Q: What is the most distinctive residue at this site?

A: A histidine on a strand of the target, a DUF4440 domain-containing protein from Burkholderiales. The starting nanobody meets both its side chain and its backbone. All structures and binding outcomes here are computational estimates, and none has been measured.

Q: The target sequence is: MAEPLQNVTALPSDLLAAMQARRQALLQMDLERIAPLLDESLRYTHSNGACEDKAGYLAALRRGDYRYHAIDEQPVQAWPLGDGFWTTGEVRMQAIVHGRERHMHNRFLGVWRRTPTGLCLAAYCATPLAAR

The starting nanobody is: QVQLQESGGGLVQAGGSLRLSCAASGRTISTYNLGWYRQAPGKERELVATINTKGQPVYADSVRGRFTIARDNAKNTVYLQMNSLNPEDTAVYYCNARLASYRISLAKPYWGQGTQVTVSS

Modelled complex:
Amino acid sequence: MAEPLQNVTALPSDLLAAMQARRQALLQMDLERIAPLLDESLRYTHSNGACEDKAGYLAALRRGDYRYHAIDEQPVQAWPLGDGFWTTGEVRMQAIVHGRERHMHNRFLGVWRRTPTGLCLAAYCATPLAAR
Amino acid sequence: QVQLQESGGGLVQAGGSLRLSCAASGRTISTYNLGWYRQAPGKERELVATINTKGQPVYADSVRGRFTIARDNAKNTVYLQMNSLNPEDTAVYYCNARLASYRISLAKPYWGQGTQVTVSS
């Protein structure tokens, strides 16, 4: 077994850049920039329990099921996992979800795999912390 | 600060149309997500439509196909074209503006004063 994962005090620069690129692309709803940040094996679980693969997630975004106004990810911690990372933290979001205003505060877990083109999100799960 | 002023409300017969405008001042709207909300007496304010900085709209189910939101960054204005109005659309309509942001504290919404829309049967 590998050594226990350690919390890092600062995010690795490539992980930070990938996470920032994802947030920026979501805020702009730029699917051409979102898609290469997602692993082909993606499983994305929303805070309501709905789970989507990469194609389903992109289709939901294209339909306008999720439109983000603000995405505030802090705090964030990361641990090595092979040549990639897994991440945990909190996210506050303001969004329109299925045509309704939502203010969300979730604890998240994400898995980022290293690929030849960079880090790609392979898994994401959100758990609600409190209604806002 | 962004200041917002709605106009174009009024009384209209069922089946009719109205076009609401919301003029912004203080800052340009080009970096803001814009929206229209409405509140009928005794009810909570509800989303009608939003439009992001790239011009991509989202509509509440109750207005989809009847209402169109549009932004004109050059005129610093957001519009709501309302067609096929029915009495259930009667409400005060508010526009708002929010920065698209990585920080919640910077995403404070700015609201207009509202404009009354009344649809008679």
């Amino acid at each position: 077994m590998a050594e226990p994962l350690q919390n890092v005090t600062a995010l690795p620069s490539d992980l930070l850049a990938a996470m920032q690129a994802r947030r920026q692309a979501l805020l702009q709803m730029d699917l051409e920039r979102i898609a290469p940040l997602l692993d082909e094996s993606l499983r994305y679980t929303h805070s309501n329990g709905a789970c989507e693969d990469k194609a389903g997630y992109l289709a939901a975004l294209r339909r306008g099921d999720y439109r983000y106004h603000a995405i505030d990810e802090q705090p964030v911690q990361a641990w090595p996992l092979g040549d990639g990372f897994w991440t945990t933290g909190e996210v506050r979001m303001q969004a329109i979800v299925h045509g309704r205003e939502r203010h969300m505060h979730n604890r998240f877990l994400g898995v980022w795999r290293r690929t030849p083109t960079g880090l790609c999100l392979a898994a994401y799960c959100a758990t609600p912390l409190a209604a806002r | 600060q962004v200041q917002l002023q709605e106009s174009g409300g009024g009384l209209v017969q069922a089946g009719g149309s109205l076009r609401l405008s919301c003029a912004a001042s203080g800052r340009t709207i080009s970096t803001y997500n814009l929206g229209w909300y409405r509140q009928a007496p005794g009810k909570e304010r509800e989303l009608v439509a939003t439009i992001n900085t790239k011009g991509q709209p989202v509509y509440a189910d109750s207005v989809r196909g009847r209402f169109t939101i549009a932004r004109d960054n050059a005129k610093n204005t957001v519009y709501l074209q309302m067609n096929s109005l029915n009495p259930e659309d009667t409400a005060v309509y508010y526009c708002n503006a929010r920065l698209a942001s990585y920080r919640i504290s910077l995403a404070k919404p700015y609201w207009g004063q509202g404009t009354q829309v009344t649809v008679s049967s």

How are residues identified?

A: Sequentially along each chain, without antibody numbering, so that target histidine is His69. Mutations are always in the binder, and each step modifies the template, the best design so far.

Q: Ser101 in CDR3 makes backbone hydrogen bonds with target His69 and Ile71. Where does Ser101Tyr stand against the template?

A: Level in predicted binding, so it is not kept. The His69 bond survives and the Ile71 bond goes. Binder Tyr102 leaves target Gln24 and Leu27 but gains a backbone bond to Asp72, perhaps compensating.

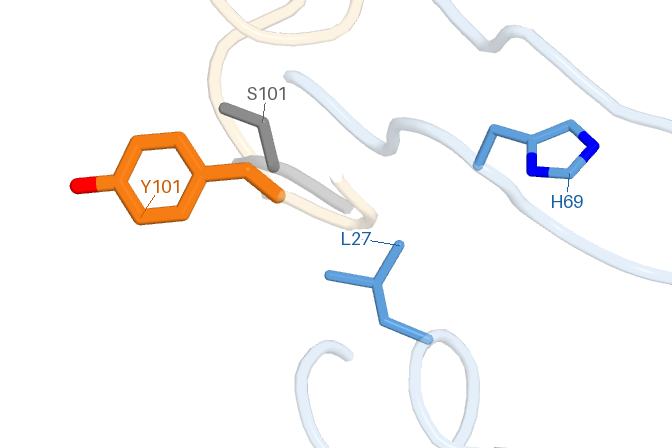
Ser101Tyr near Leu27 and His69, with the old side chain gray, the new one orange and target residues blue. Throughout, dashed lines are the polar contacts of just the one model drawn; some don't hold up in repeat predictions, and the text doesn't count them.

Q: Arg98 in CDR3 lies against target His69, hydrogen-bonds to Gln94 and forms a salt bridge with Glu101. Does Arg98His improve or worsen binding?

A: Neither; it is computed as neutral, and arginine stays. Histidine retains only the His69 contact, but the binder shifts, and new contacts with target Leu27, Gln28 and Gly64 may offset the losses.

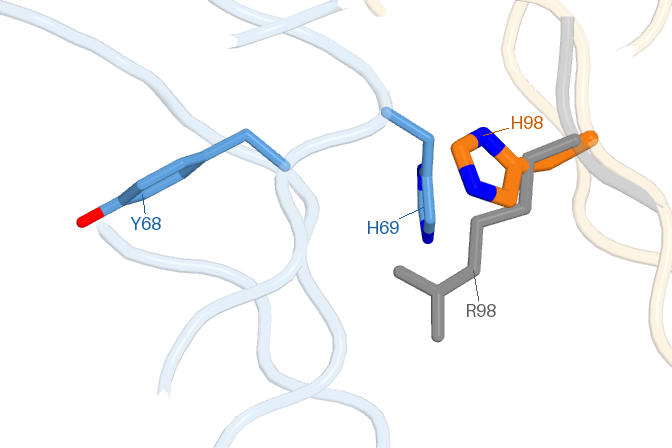
Arg98His near target Tyr68 and His69, with the old binder laid onto the new pose.

Q: In CDR3, Ala100 grazes target His69, Tyr102 rests on Arg23, Gln24 and Leu27, and Ile104 contacts Asp72, Arg92 and Gln94. What's the verdict on Ala100Ile, Tyr102Asp and Ile104Pro together?

A: Unfavorable, with weaker predicted binding and no reliable pose. Proline could disrupt the backbone hydrogen bond to target Asp72, but the mutations cannot be judged separately.

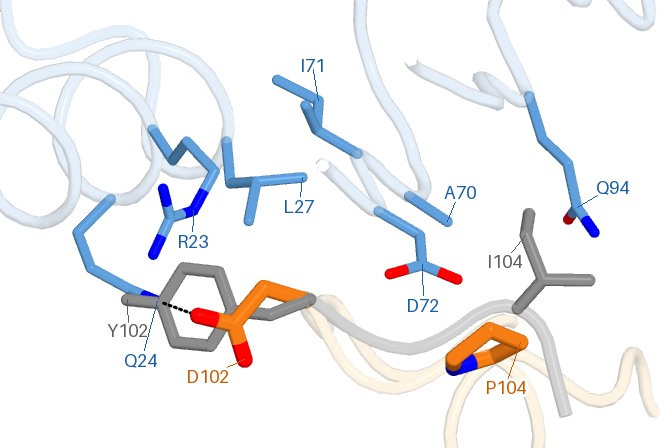
Tyr102Asp and Ile104Pro near target Arg23, Gln24, Leu27, Asp72 and Gln94.

Q: Val58 in CDR2 sits against target Arg67. With Val58His alone, would binding stay the same?

A: No, it is predicted to fall sharply, and the binder's placement becomes uncertain. A larger, polar ring may not fit where the compact valine does.

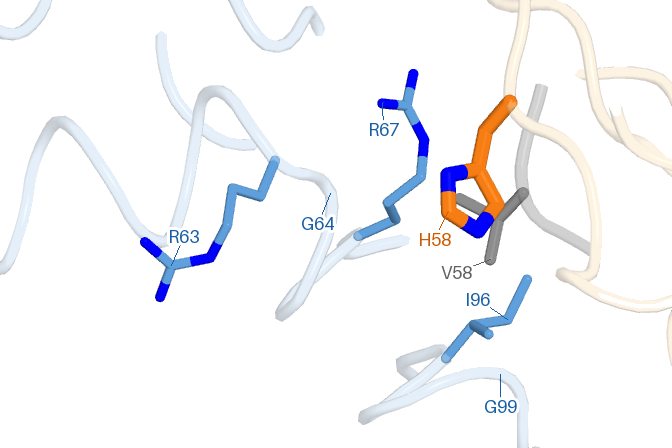
Val58His near target Gly64, Arg67 and Ile96.

Q: Back at Ser101, with its backbone bonds to the target strand, where does Ser101Arg stand?

A: Far behind the template in the predictions, with no dependable pose. Tyrosine is tolerated, so bulk alone is an unlikely cause; the positive charge may be unwelcome.

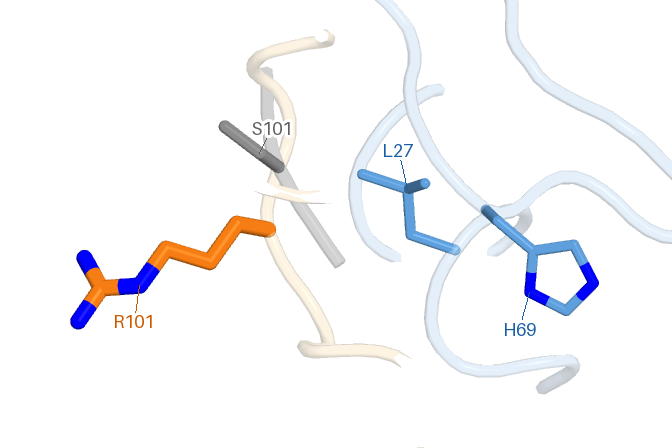
Ser101Arg near target Leu27 and His69.

Q: Does Arg98Asp, replacing the partner of target Glu101, help or hurt?

A: It hurts modelled binding, and no convincing pose emerges. An acid facing that glutamate would plausibly turn attraction into repulsion.

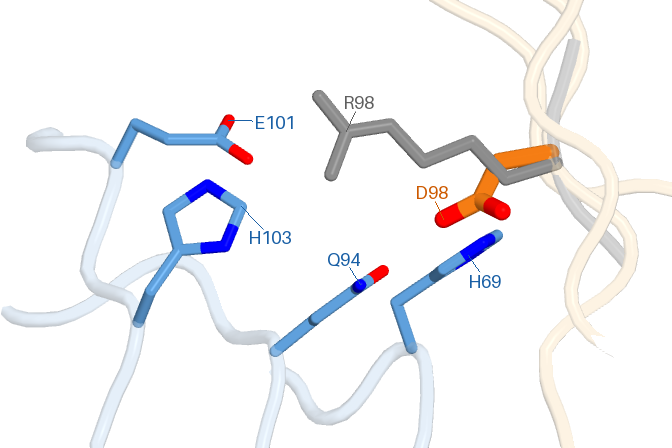
Arg98Asp laid onto the earlier design's pose, near target His69, Gln94 and Glu101.

Q: Tyr102 leans on the target helix at Arg23, Gln24 and Leu27. What's the verdict on Tyr102Glu?

A: Strongly favorable in the predictions, and this becomes the template. Glutamate still lies against Arg23 and Gln24, adding a salt bridge to the former and a hydrogen bond to the latter. Binder Ala100 now covers target Leu27. Matching the helix's charged and polar groups probably explains the gain.

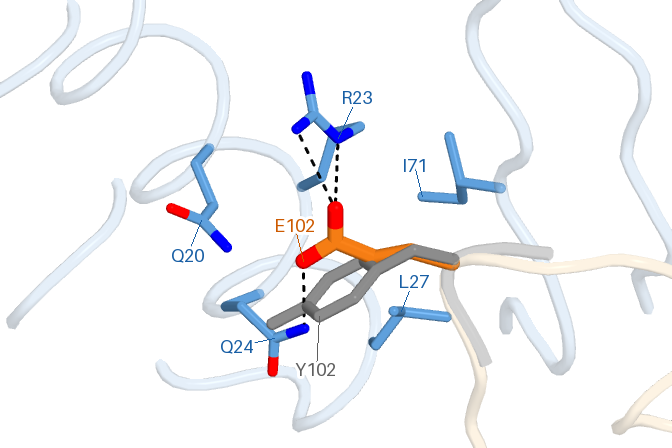
Tyr102Glu near target Gln20, Arg23, Gln24 and Leu27.

Q: If Glu102Pro replaced that partner of target Arg23 and Gln24, would binding hold?

A: No, it is expected to decrease. Proline only brushes the target, and binder Ile104 loses contact with target Met93. The missing salt bridge and hydrogen bond are the likely cost.

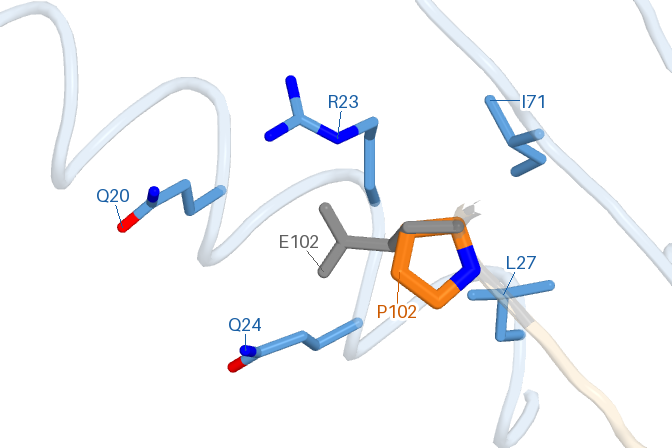
Glu102Pro near target Arg23, Gln24, Leu27 and Ile71.

Q: In CDR2, Gln56 hydrogen-bonds with target Met29 and Arg67, while Pro57 skims Arg67. Where does a variant stand with Gln56Met and Pro57Thr, plus Ser101Leu beside the target strand?

A: Far behind in computed binding, without a trustworthy pose. Methionine cannot reproduce glutamine's side-chain hydrogen bonding, but any of these mutations could be responsible.

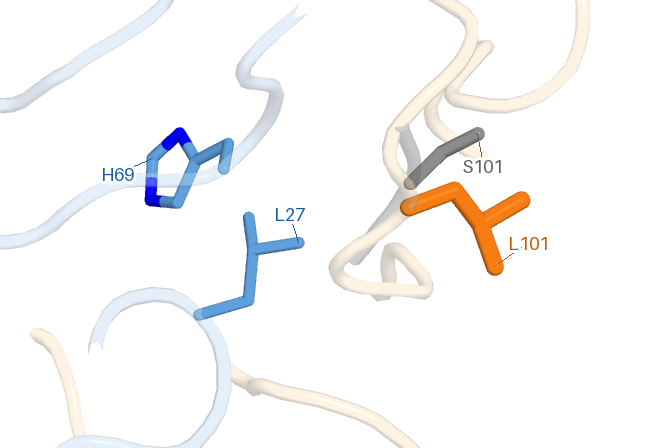
Ser101Leu near target Leu27 and His69.

Q: Asn33 in CDR1 hydrogen-bonds to target His69, Thr50 in CDR2 touches Ile96, and Arg103 in CDR3 grazes Asp72. Do Asn33Ser, Thr50Asn and Arg103Asn together improve or worsen binding?

A: They improve predicted binding, and all enter the template. Ser33 only skims His69, while Asn50 and Asn103 contact much what their predecessors did. Binder Asn52 gains target Arg67 and binder Val58 gains Ile96, though Gln56 loses its bond to Met29. CDR2 may settle better, but no single mutation can be credited.

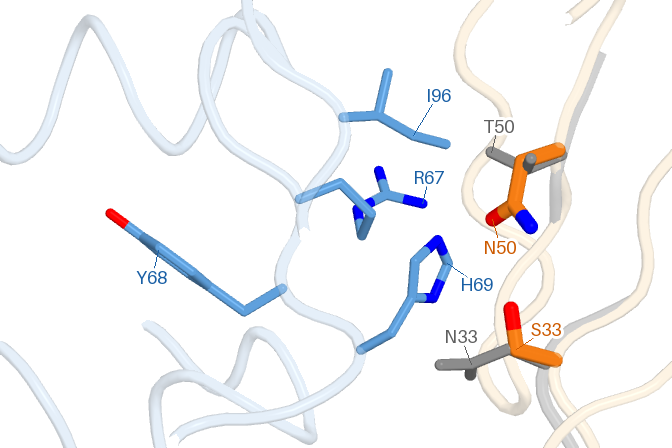
Thr50Asn and Asn33Ser near target Arg67, Tyr68, His69 and Ile96.

Q: Arg98 still contacts target His69 and pairs with Glu101. What's the verdict on Arg98Tyr?

A: Unfavorable, with weaker modelled binding. Tyrosine keeps His69 and hydrogen-bonds to the backbone of target Leu27, but the salt bridge goes, and binder Val58 leaves Ile96. Unlike histidine, it apparently recovers too little elsewhere.

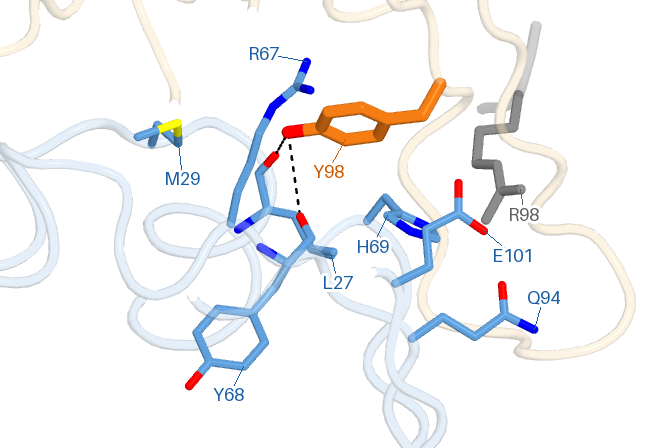
Arg98Tyr near target Leu27, His69, Gln94 and Glu101.

Q: Glu102 now bonds with target Gln20 as well as Arg23 and Gln24. Would Glu102Asn leave binding unchanged?

A: No, predicted binding drops. Asparagine makes only glancing contact with the helix, probably because it is shorter and uncharged.

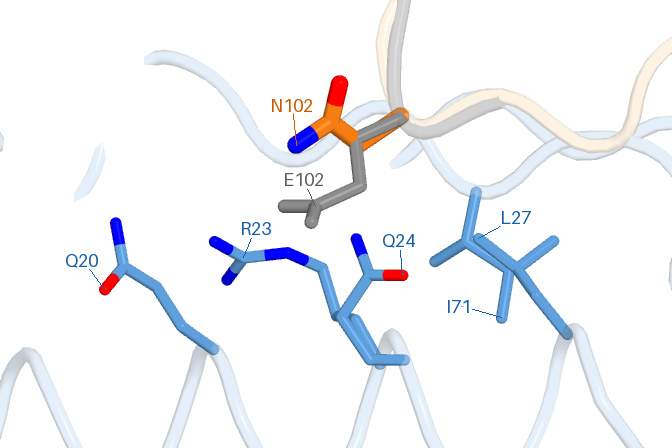
Glu102Asn near target Gln20, Arg23 and Gln24.

Q: Asn103 hardly meets target Asp72. Where does Asn103Asp stand?

A: Level with the template by prediction, so asparagine stays. The mutation brings like charges close, seemingly at little cost in this peripheral position.

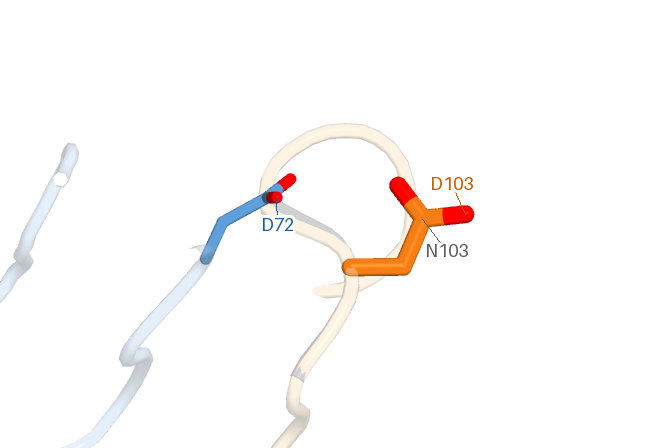
Asn103Asp near target Asp72.

Q: Tyr59 in CDR2 just brushes target Gly99. Does Tyr59Gln strengthen or weaken binding?

A: Neither in the predictions, and it is not adopted. Glutamine is equally marginal, suggesting that this side chain contributes little.

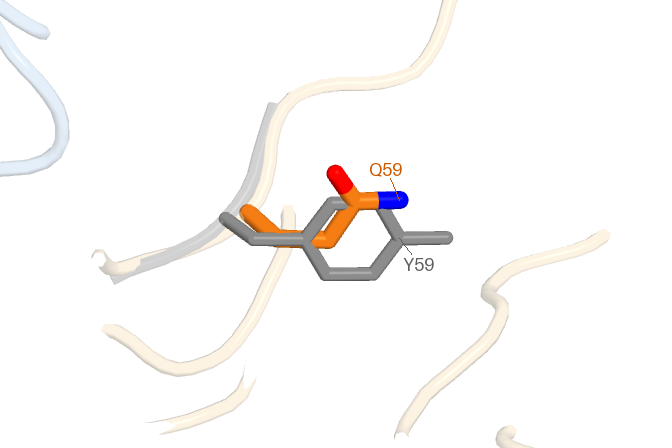
Tyr59Gln, with no target residue close enough to be drawn.

Q: Val58 touches target Gly64 and Ile96, Arg98 pairs with Glu101, and Ser101 bonds to the strand. What's the verdict on Val58Ala, Arg98Lys and Ser101Gly together?

A: Unfavorable for computed binding. Lysine preserves the salt bridge and glycine the backbone bonds, but alanine loses Gly64, and binder Asn52 and Gln56 release target Arg67. Looser CDR2 packing or a more flexible CDR3 could contribute; neither is isolated.

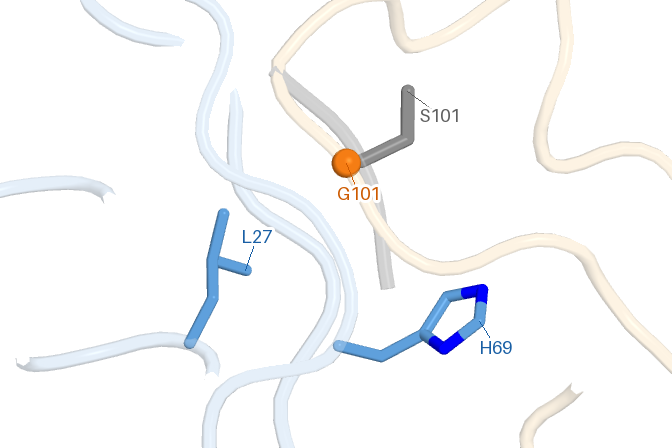
Ser101Gly near target Leu27 and His69.

Q: Ala100 rests on target Leu27. With only Ala100Leu, would binding remain the same?

A: No, it is predicted to increase, and leucine joins the template. It reaches both Leu27 and His69, probably filling space between helix and strand. Binder Ser33 and Arg98 also gain hydrogen bonds to target His69 and Gln94, respectively.

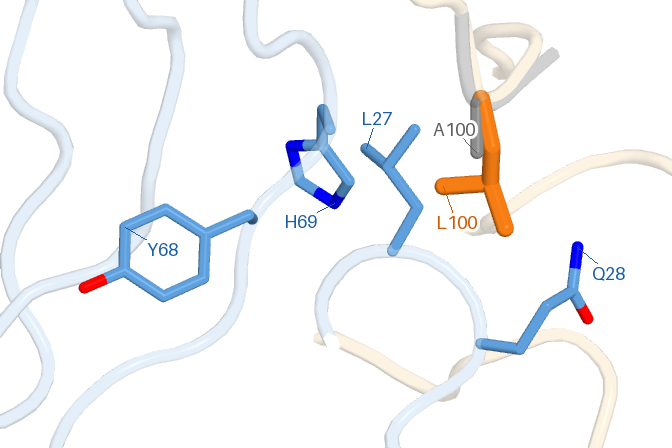
Ala100Leu near target Leu27, Gln28, Tyr68 and His69.

Q: Pro57 lies at the fringe of target Arg67. Where does Pro57Gln stand?

A: Level in expected binding, so proline remains. Glutamine finds no consistent partner, and new packing between binder Gln56 and target Met29 seems to add little.

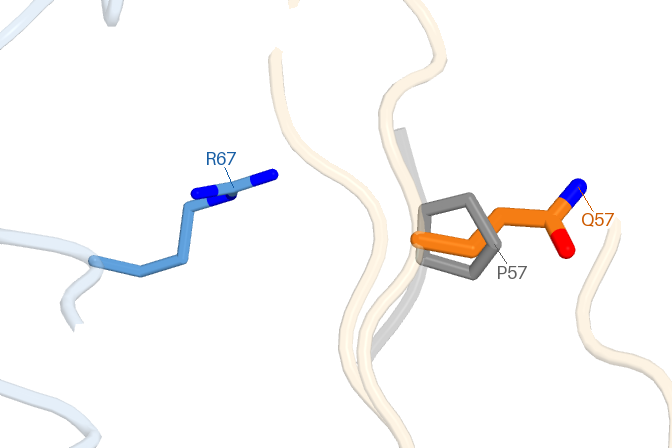
Pro57Gln near target Arg67.

Q: Which design is best overall?

A: The one carrying Asn33Ser, Thr50Asn, Ala100Leu, Tyr102Glu and Arg103Asn. It has a confidently modelled interface and far better predicted binding than the start.

Its sequence is: QVQLQESGGGLVQAGGSLRLSCAASGRTISTYSLGWYRQAPGKERELVANINTKGQPVYADSVRGRFTIARDNAKNTVYLQMNSLNPEDTAVYYCNARLLSENISLAKPYWGQGTQVTVSS

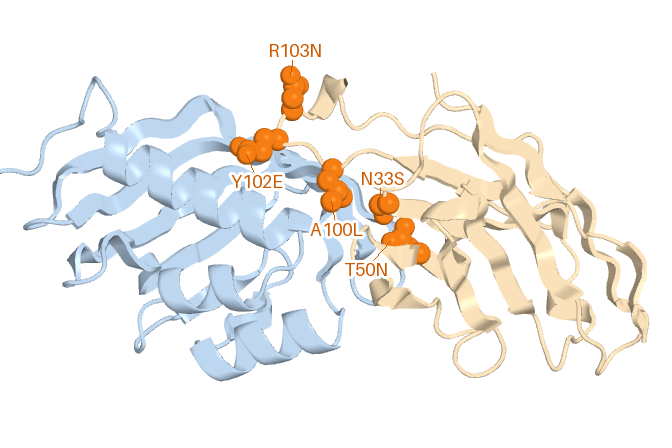
The final complex, with the target pale blue, the binder pale orange and side chains that differ from the start as orange spheres.

Q: What does this target want from a binder?

A: The predictions favor a CDR3 that follows the target strand, with backbone bonds from Ser101 to His69 and Ile71, and from Ile104 to Asp72. Around these, they favor glutamate at binder position 102 facing target Arg23 and Gln24, leucine at 100 against Leu27 and His69, and arginine at 98 reaching Gln94 and Glu101, although histidine is tolerated there.

Outside CDR3, compact Val58 fits against target Gly64, Arg67 and Ile96. Binder Leu47 and Asn50 also cover Ile96, while binder Ser33 and Tyr37 hydrogen-bond to target His69 and Glu101, respectively. Binder positions 57, 59 and 103 look permissive in the few substitutions tried.

The predictions argue most strongly against histidine at binder position 58 and arginine at 101. They also disfavor aspartate or tyrosine at 98, and proline or asparagine in place of Glu102.